# Changing a minibinder against a bacterial lipocalin

The surface in play belongs to a lipocalin family protein from a Gemmatimonadota bacterium. It is mostly helical, with some strands and loops, and mixes nonpolar and acidic side chains. A 64-residue, three-helix minibinder covers it.

Target sequence: MNRTTLAVLLLATGLIGCEEVISPTDPEQPEPPATDDQVPASLVGTWQYTGNNFLEVIIGNLGEYLSGEGVADSTVAEIVQESITDEVVTTRMVLSADGSYTDLEGNSGTWKAVSDRITLTFQGDIPVTMRYEISTDRLTLITSVASITQALTPEQGDAELAAIAALLLKGLDDLRVYFVRVET

Starting binder: MGLFIGIIQVFIEIVLVFKERKDKEEILESLERLVDLYRKRYGENKVYKILLKIYEKVKDYVNR

A model of the two together, with the target as the first chain:
Amino acid sequence: MNRTTLAVLLLATGLIGCEEVISPTDPEQPEPPATDDQVPASLVGTWQYTGNNFLEVIIGNLGEYLSGEGVADSTVAEIVQESITDEVVTTRMVLSADGSYTDLEGNSGTWKAVSDRITLTFQGDIPVTMRYEISTDRLTLITSVASITQALTPEQGDAELAAIAALLLKGLDDLRVYFVRVET
Amino acid sequence: MGLFIGIIQVFIEIVLVFKERKDKEEILESLERLVDLYRKRYGENKVYKILLKIYEKVKDYVNR
Repeated sequence: MNRTTLAVLLLATGLIGCEEVISPTDPEQPEPPATDDQVPASLVGTWQYTGNNFLEVIIGNLGEYLSGEGVADSTVAEIVQESITDEVVTTRMVLSADGSYTDLEGNSGTWKAVSDRITLTFQGDIPVTMRYEISTDRLTLITSVASITQALTPEQGDAELAAIAALLLKGLDDLRVYFVRVET
Repeated sequence: MGLFIGIIQVFIEIVLVFKERKDKEEILESLERLVDLYRKRYGENKVYKILLKIYEKVKDYVNR
């Protein structure tokens, strides 16, 4: 069924989060005693997006694919670039001391960090762990192509989604998102 | 980071629409349904707005 692929993909995007998976093993379980503070003070704050290393590459790869399908390639990158620009430049991420996270667009969740790894969980989503690098006023979130591909294609048997992800992510090793700390 | 994962997901959906269809009308209908599904599922968030803008510009391009 041709429409079955679309329905399956939408279910696979459940990692973005339709289910209150918040499964029976929910967050009410006590944390193991543990580890360092899982909300290091250095990460607490409001972080304004300033750039990334991957969207231009992915947009280009999409444009190459669409050009092969008969859409004029001269307009594809422009269409996509224009459609994205206003929406991403206003992105902020608020990491709160209580372990909560918001992006100021109504999305919320939790965060924790251990060593150089941060885990973000959107409400209803599977946790995403990525590396971070931080200075006093700058933060970089870093993930690998392999990690992103796995998150986008959680079912092992979904070879078509994996091939499409590989096509779009061609030429990248890691994905970096850059932030600057804002205000007092 | 959720926003950027959502953007990549939208790109995967667009590739799927074009991969399985050759007729411009079928492509536009599929994109329109995708926009509606994202609106219903996520509301009018940034990912939806990006997808909507892409759909409208593709529609304009196809109808020239």

All structures and outcomes here are computed, by modelling each complex and assessing its interface; none is measured. Every change is made in the binder, on the best design so far, and judged against that design.

## Step 1: K53P

What verdict would you give K53P for binding the target?

Prediction: Unfavourable; binding goes down. Binder K53, in helix 3, lies against target S83 and forms a salt bridge with E87. Proline only grazes target E82, and the pose shifts. Losing the charge and straining the helix probably both matter.

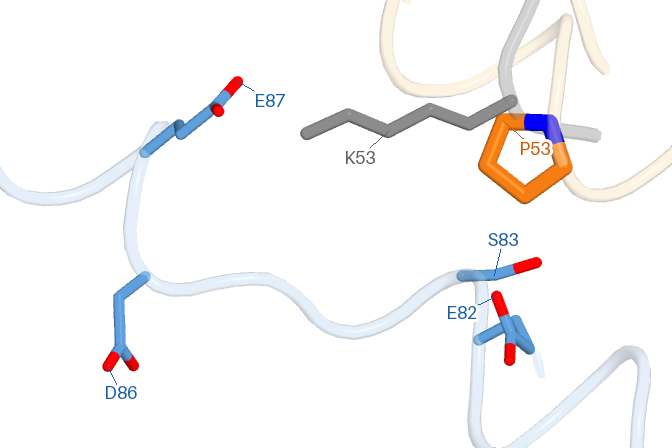
K53P near target S83 and E87, with the old side chain gray, the new one orange and target residues blue. Dashes in these pictures mark polar contacts in a single prediction; the discussion ignores those that don't recur across predictions.

## Step 2: G6N, Q9R, E13D

Does this variant bind more tightly than the best design so far?

Prediction: Yes, more tightly, and all three helix 1 changes are kept. Where Q9 only brushed target L152, the longer arginine rests against L152 and L11 and hydrogen-bonds to the L11 backbone. D13 newly meets target V8, while position 6 still has no lasting partner. The added contacts may help, but no change is isolated.

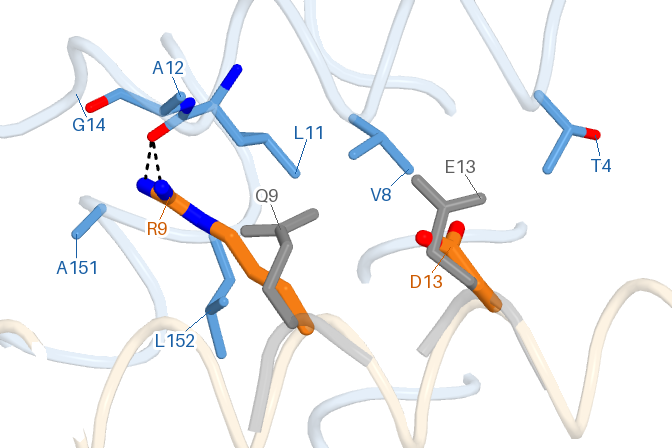
Q9R and E13D near target V8, L11 and L152.

## Step 3: R41M

How would you characterise the impact of R41M on the bound state?

Prediction: It is essentially unaltered, and R41 stays. This helix 2 position trades target A12 for L10, while binder R9 stops resting on target L11. Methionine apparently offers no net advantage.

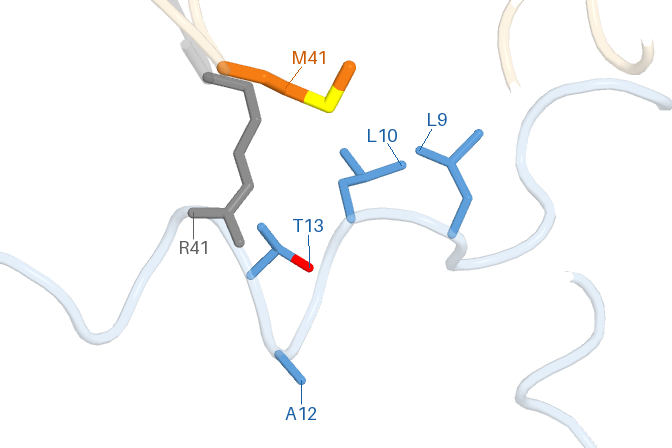
R41M near target L10 and A12.

## Step 4: L3Q, D13W, F18I

What is your verdict on these changes for binding?

Prediction: Unfavourable; binding falls. In helix 1, tryptophan leaves target V8 for A7, L11 and L161, and I18 keeps target L66 but trades V71 for E69. Position 3 remains marginal. The pose shifts and binder F4 loses target L55 and V88, so the new contacts may come at the expense of buried ones.

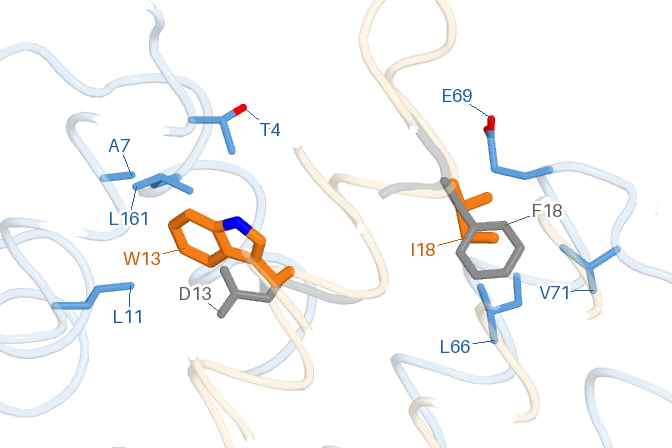
D13W and F18I near target A7, L11, L66 and V71.

## Step 5: M1N, R41I, I50R

Does this variant hold the target more tightly than the best design so far?

Prediction: No, far less tightly. Binder M1 nestles among target strand residues M130, L141, T143 and V177; asparagine finds no stable partner. In helix 3, R50 gives up isoleucine's contacts with target I84 and E87, and the pose moves. I41 still meets target A12. Polar groups replacing nonpolar anchors are the likely cost.

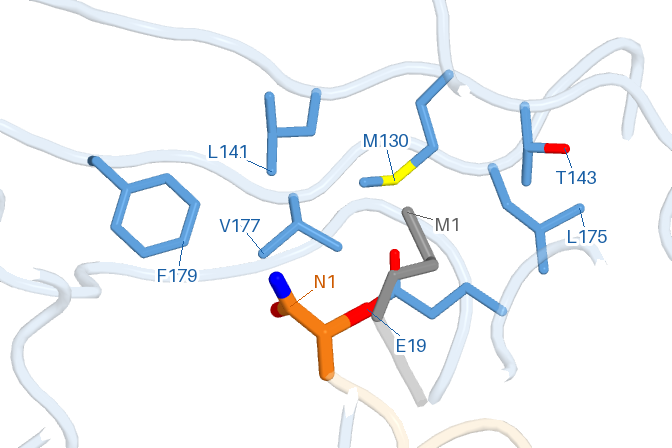
M1N near target M130, L141, T143 and V177.

## Step 6: F4Y, I8F, F11S

What do these changes do to the bound state?

Prediction: It is destabilised. Along helix 1, Y4 keeps target Y49 and F54 but loses L55, V88 and V177. F8 leaves target L152 for A165, L168 and L169. Serine retains only L168 of the nonpolar target cluster around binder F11, and the pose shifts. Hydroxyl groups probably suit this oily surface poorly.

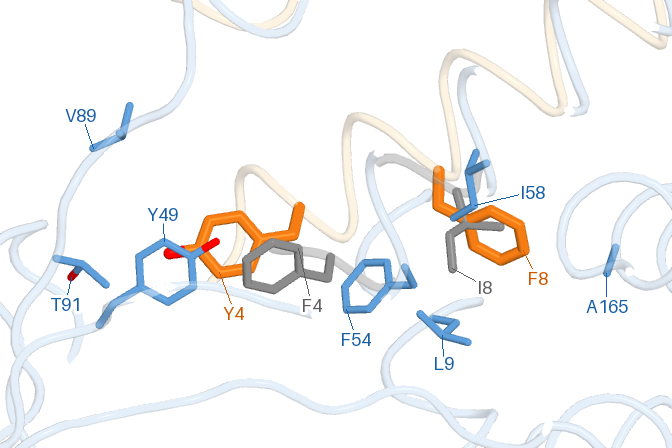
F4Y and I8F near target Y49, F54, I58 and A165.

## Step 7: F18E, L37V, Y42H

How would you judge these changes for binding?

Prediction: Strongly unfavourable; no reliable pose emerges, so the new contacts are unknown. Binder F18 had covered target L66 and V71, and helix 2's L37 had touched target T5 and L9; Y42 had no regular partner. An acid on a nonpolar patch near target E69 is one plausible cause.

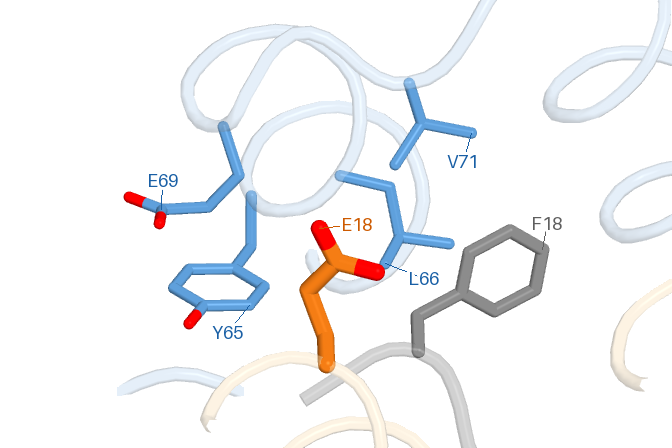
F18E near target L66, E69 and V71.

## Step 8: I12E, D13E, F18L

Is binding tighter than with the best design so far?

Prediction: No, much weaker, and the model cannot place the binder with confidence. D13E and F18L preserve side-chain character, but I12E puts a charge where isoleucine lay against target L152 and I164. Burying that charge may be costly, though it is not tested alone.

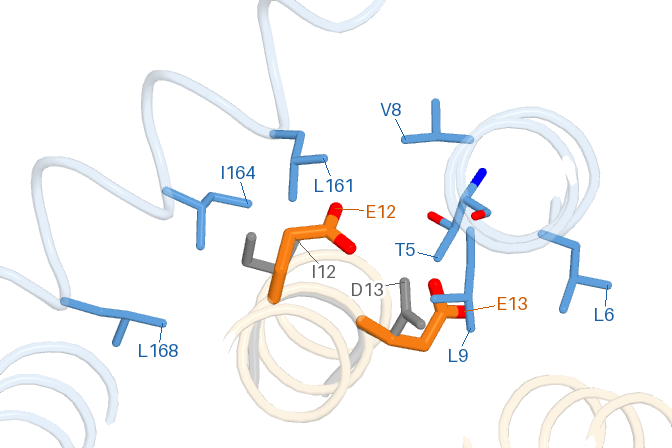
I12E and D13E near target V8, I164 and L168.

## Step 9: F18K, L34V, Y61V

How does the bound state respond to these changes?

Prediction: It is greatly destabilised, with no dependable pose. The variant removes the rings that covered target L66 and V71 (binder F18) and target A72 and T75 (binder Y61, in helix 3). Binder L34 hardly reached the target. Lost aromatic cover is a reasonable suspect.

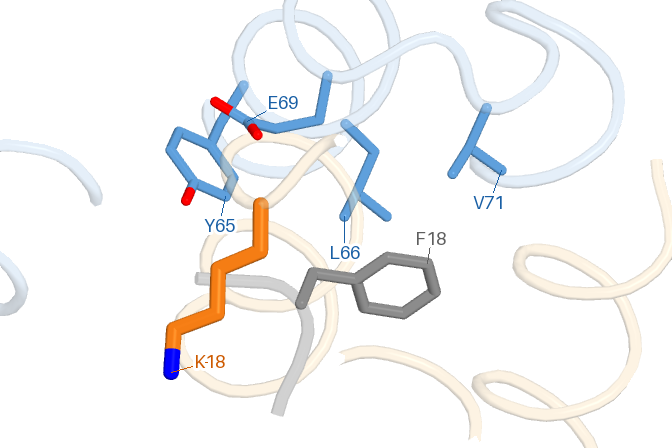
F18K near target L66 and V71, with the variant laid onto the earlier design's pose.

## Step 10: F4Y, D13F, K53R

What verdict do these changes earn for binding?

Prediction: Unfavourable; binding drops sharply. Y4 again loses target L55, V88 and V177. R53 stays on target S83 but lacks lysine's salt bridges to D86 and E87, and F13 trades target V8 for A7 and L11. Even conservative changes seem able to disturb both nonpolar fit and charge pairing.

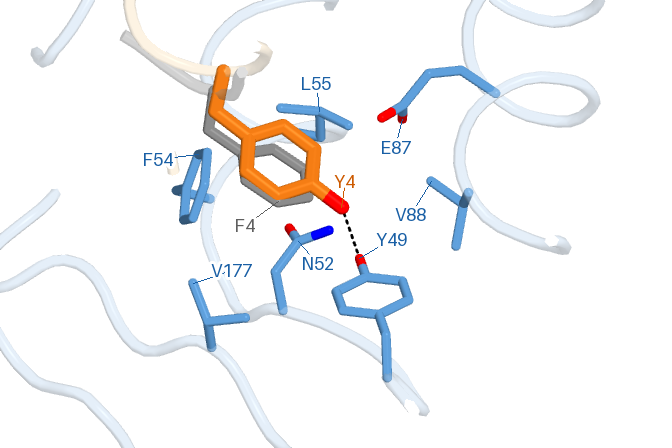
F4Y near target Y49, F54, L55 and V88.

## Step 11: I14A, V15S, N45Q

Does this variant bind more tightly than the best design so far?

Prediction: No, far less tightly. In helix 1, A14 loses a faint touch on target L62, and S15 keeps target Y65 but loses I164. Loop position 45 stays peripheral. Binder F4 also slips off target Y49 and L55. The local losses look too small to explain the whole drop.

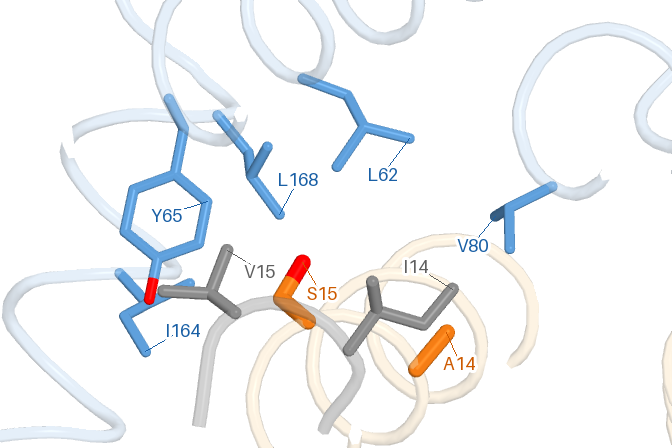
V15S and I14A near target L62, Y65 and I164.

## Step 12: G2L, V15A, K49R

How would you describe the effect on the bound state?

Prediction: It is stabilised, and all three changes carry forward. Leucine reaches target F122, which glycine did not. In helix 3, R49 adds salt bridges with target E87 and E105, where lysine merely leaned on E87. A15 keeps target Y65 and loses I164, as serine did, so that contact seems dispensable. The credit cannot be divided.

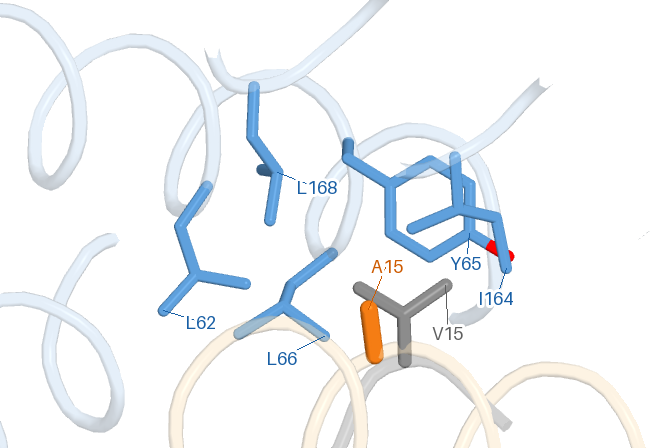
V15A near target Y65 and I164.

## Step 13: R9V, D13F, R49K

Are these changes favourable for binding?

Prediction: Strongly unfavourable, with no trustworthy pose. Valine cannot make R9's hydrogen bond to the backbone of target L11, and R49K replaces the arginine paired with target E87 and E105. F13 adds bulk where D13 met target V8. Any of these could contribute.

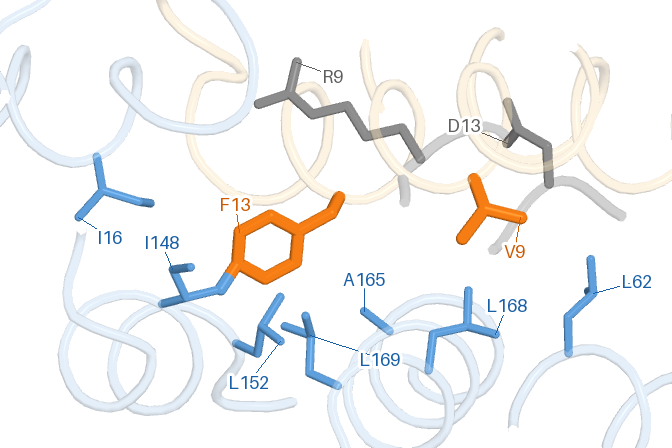
R9V and D13F near target I148, L152 and L168.

## Step 14: R41E

Does R41E bind more tightly than the best design so far?

Prediction: Yes, more tightly, and E41 is kept. Arginine hydrogen-bonded to target T13; glutamate just brushes L6. The binder's A15 backbone gains a hydrogen bond to target Y65, while binder K22 loses a salt bridge with E69. These contacts do not clearly explain the gain, and R41M suggests that removing the positive charge is not enough.

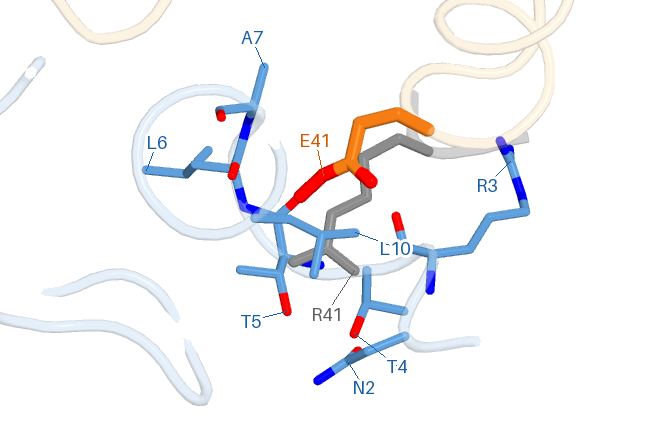
R41E near target T5, L6 and L10.

## Step 15: R9K, L16M, K19R

What happens to the bound state with these changes?

Prediction: It is greatly destabilised. Position 9 still skims target L152, M16 keeps target I164 while trading E160 for L161, and loop residue R19 retains the salt bridge to target E160. Binder L3 loses target T91. Such modest differences leave the result unexplained.

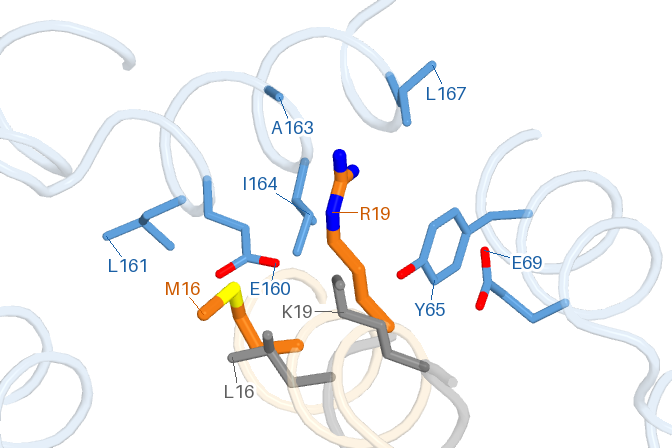
K19R and L16M near target E160, L161 and I164.

## Step 16: R9S, F11N, R49E

What is your verdict on this variant's binding?

Prediction: Strongly unfavourable; the model finds no convincing pose. Asparagine brings a polar group to a position that faced target I58, L62, V80 and I84. R49E turns a partner of target E87 into a like charge. Both seem likelier causes than R9S, since R9 was by now scarcely in contact.

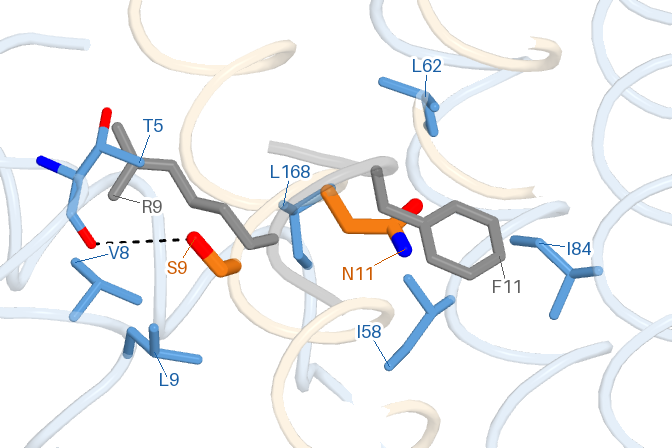
F11N and R9S near target I58, L62 and I84.

## Step 17: F11V, L16K, L37E

Is the target bound more tightly than by the best design so far?

Prediction: Yes, more tightly, and all three changes stay. V11 keeps target I58 and L62 and gains L168, though it loses others, including V80 and I84. K16 keeps target I164 and adds a salt bridge with D158. Position 37 has no stable partner either way. Since serine and asparagine came in weaker variants, position 11 may need nonpolar character more than size.

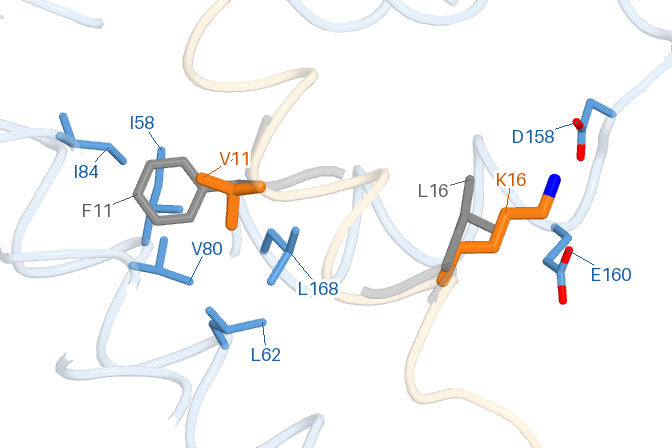
F11V and L16K near target I58, L62, D158 and L168.

## Step 18: L2H, F18A, Y61F

How would you characterise the impact of these changes on the bound state?

Prediction: It is destabilised. H2 gains target F122 and V128, but A18 barely reaches the patch of target L66, V71 and V76 that phenylalanine covered. F61 keeps target T75 but, lacking a hydroxyl, loses the hydrogen bond to D73. These losses probably outweigh the gain.

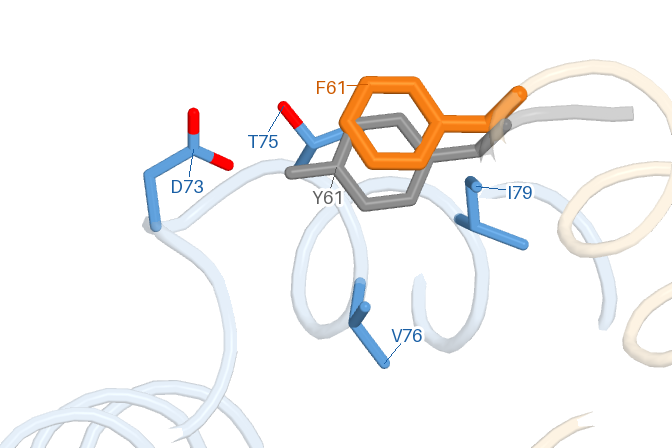
Y61F near target D73 and T75.

## What the target wants

The best design comes from step 17 and is predicted to bind far better than the start. It carries G2L, G6N, Q9R, F11V, E13D, V15A, L16K, L37E, R41E and K49R, and its interface is modelled with confidence.

Final binder: MLLFINIIRVVIDIAKVFKERKDKEEILESLERLVDEYRKEYGENKVYRILLKIYEKVKDYVNR

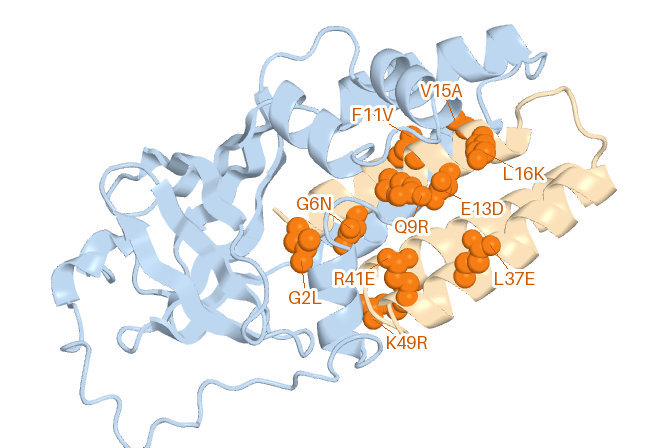
The final complex, target pale blue and binder pale orange, with side chains that differ from the start as orange spheres.

Most changes were tested in groups, so preferences at single positions are inferences. The predictions favour a nonpolar face along binder helix 1: M1 on the target's strands, F4 against Y49 and F54, and I8, V11 and I12 on the surface formed by I58, L62, I164 and L168. Alanine suffices at position 15, and F18 covers target L66, V71 and V76.

On helix 3, they favour keeping I50 against target I84, and Y61 hydrogen-bonded to target D73. Basic binder residues suit the acidic border: K16 pairs with D158, K46 with E105, R49 with E87 and E105, K53 with E87, and K57 with E82 and D86. Away from the core, glutamate is favoured at binder position 41, and R9 and D13 are worth retaining.

The predictions argue against polar side chains at the binder's nonpolar anchors, replacing F18, bulky rings at position 13, an acid at 49 and proline at 53.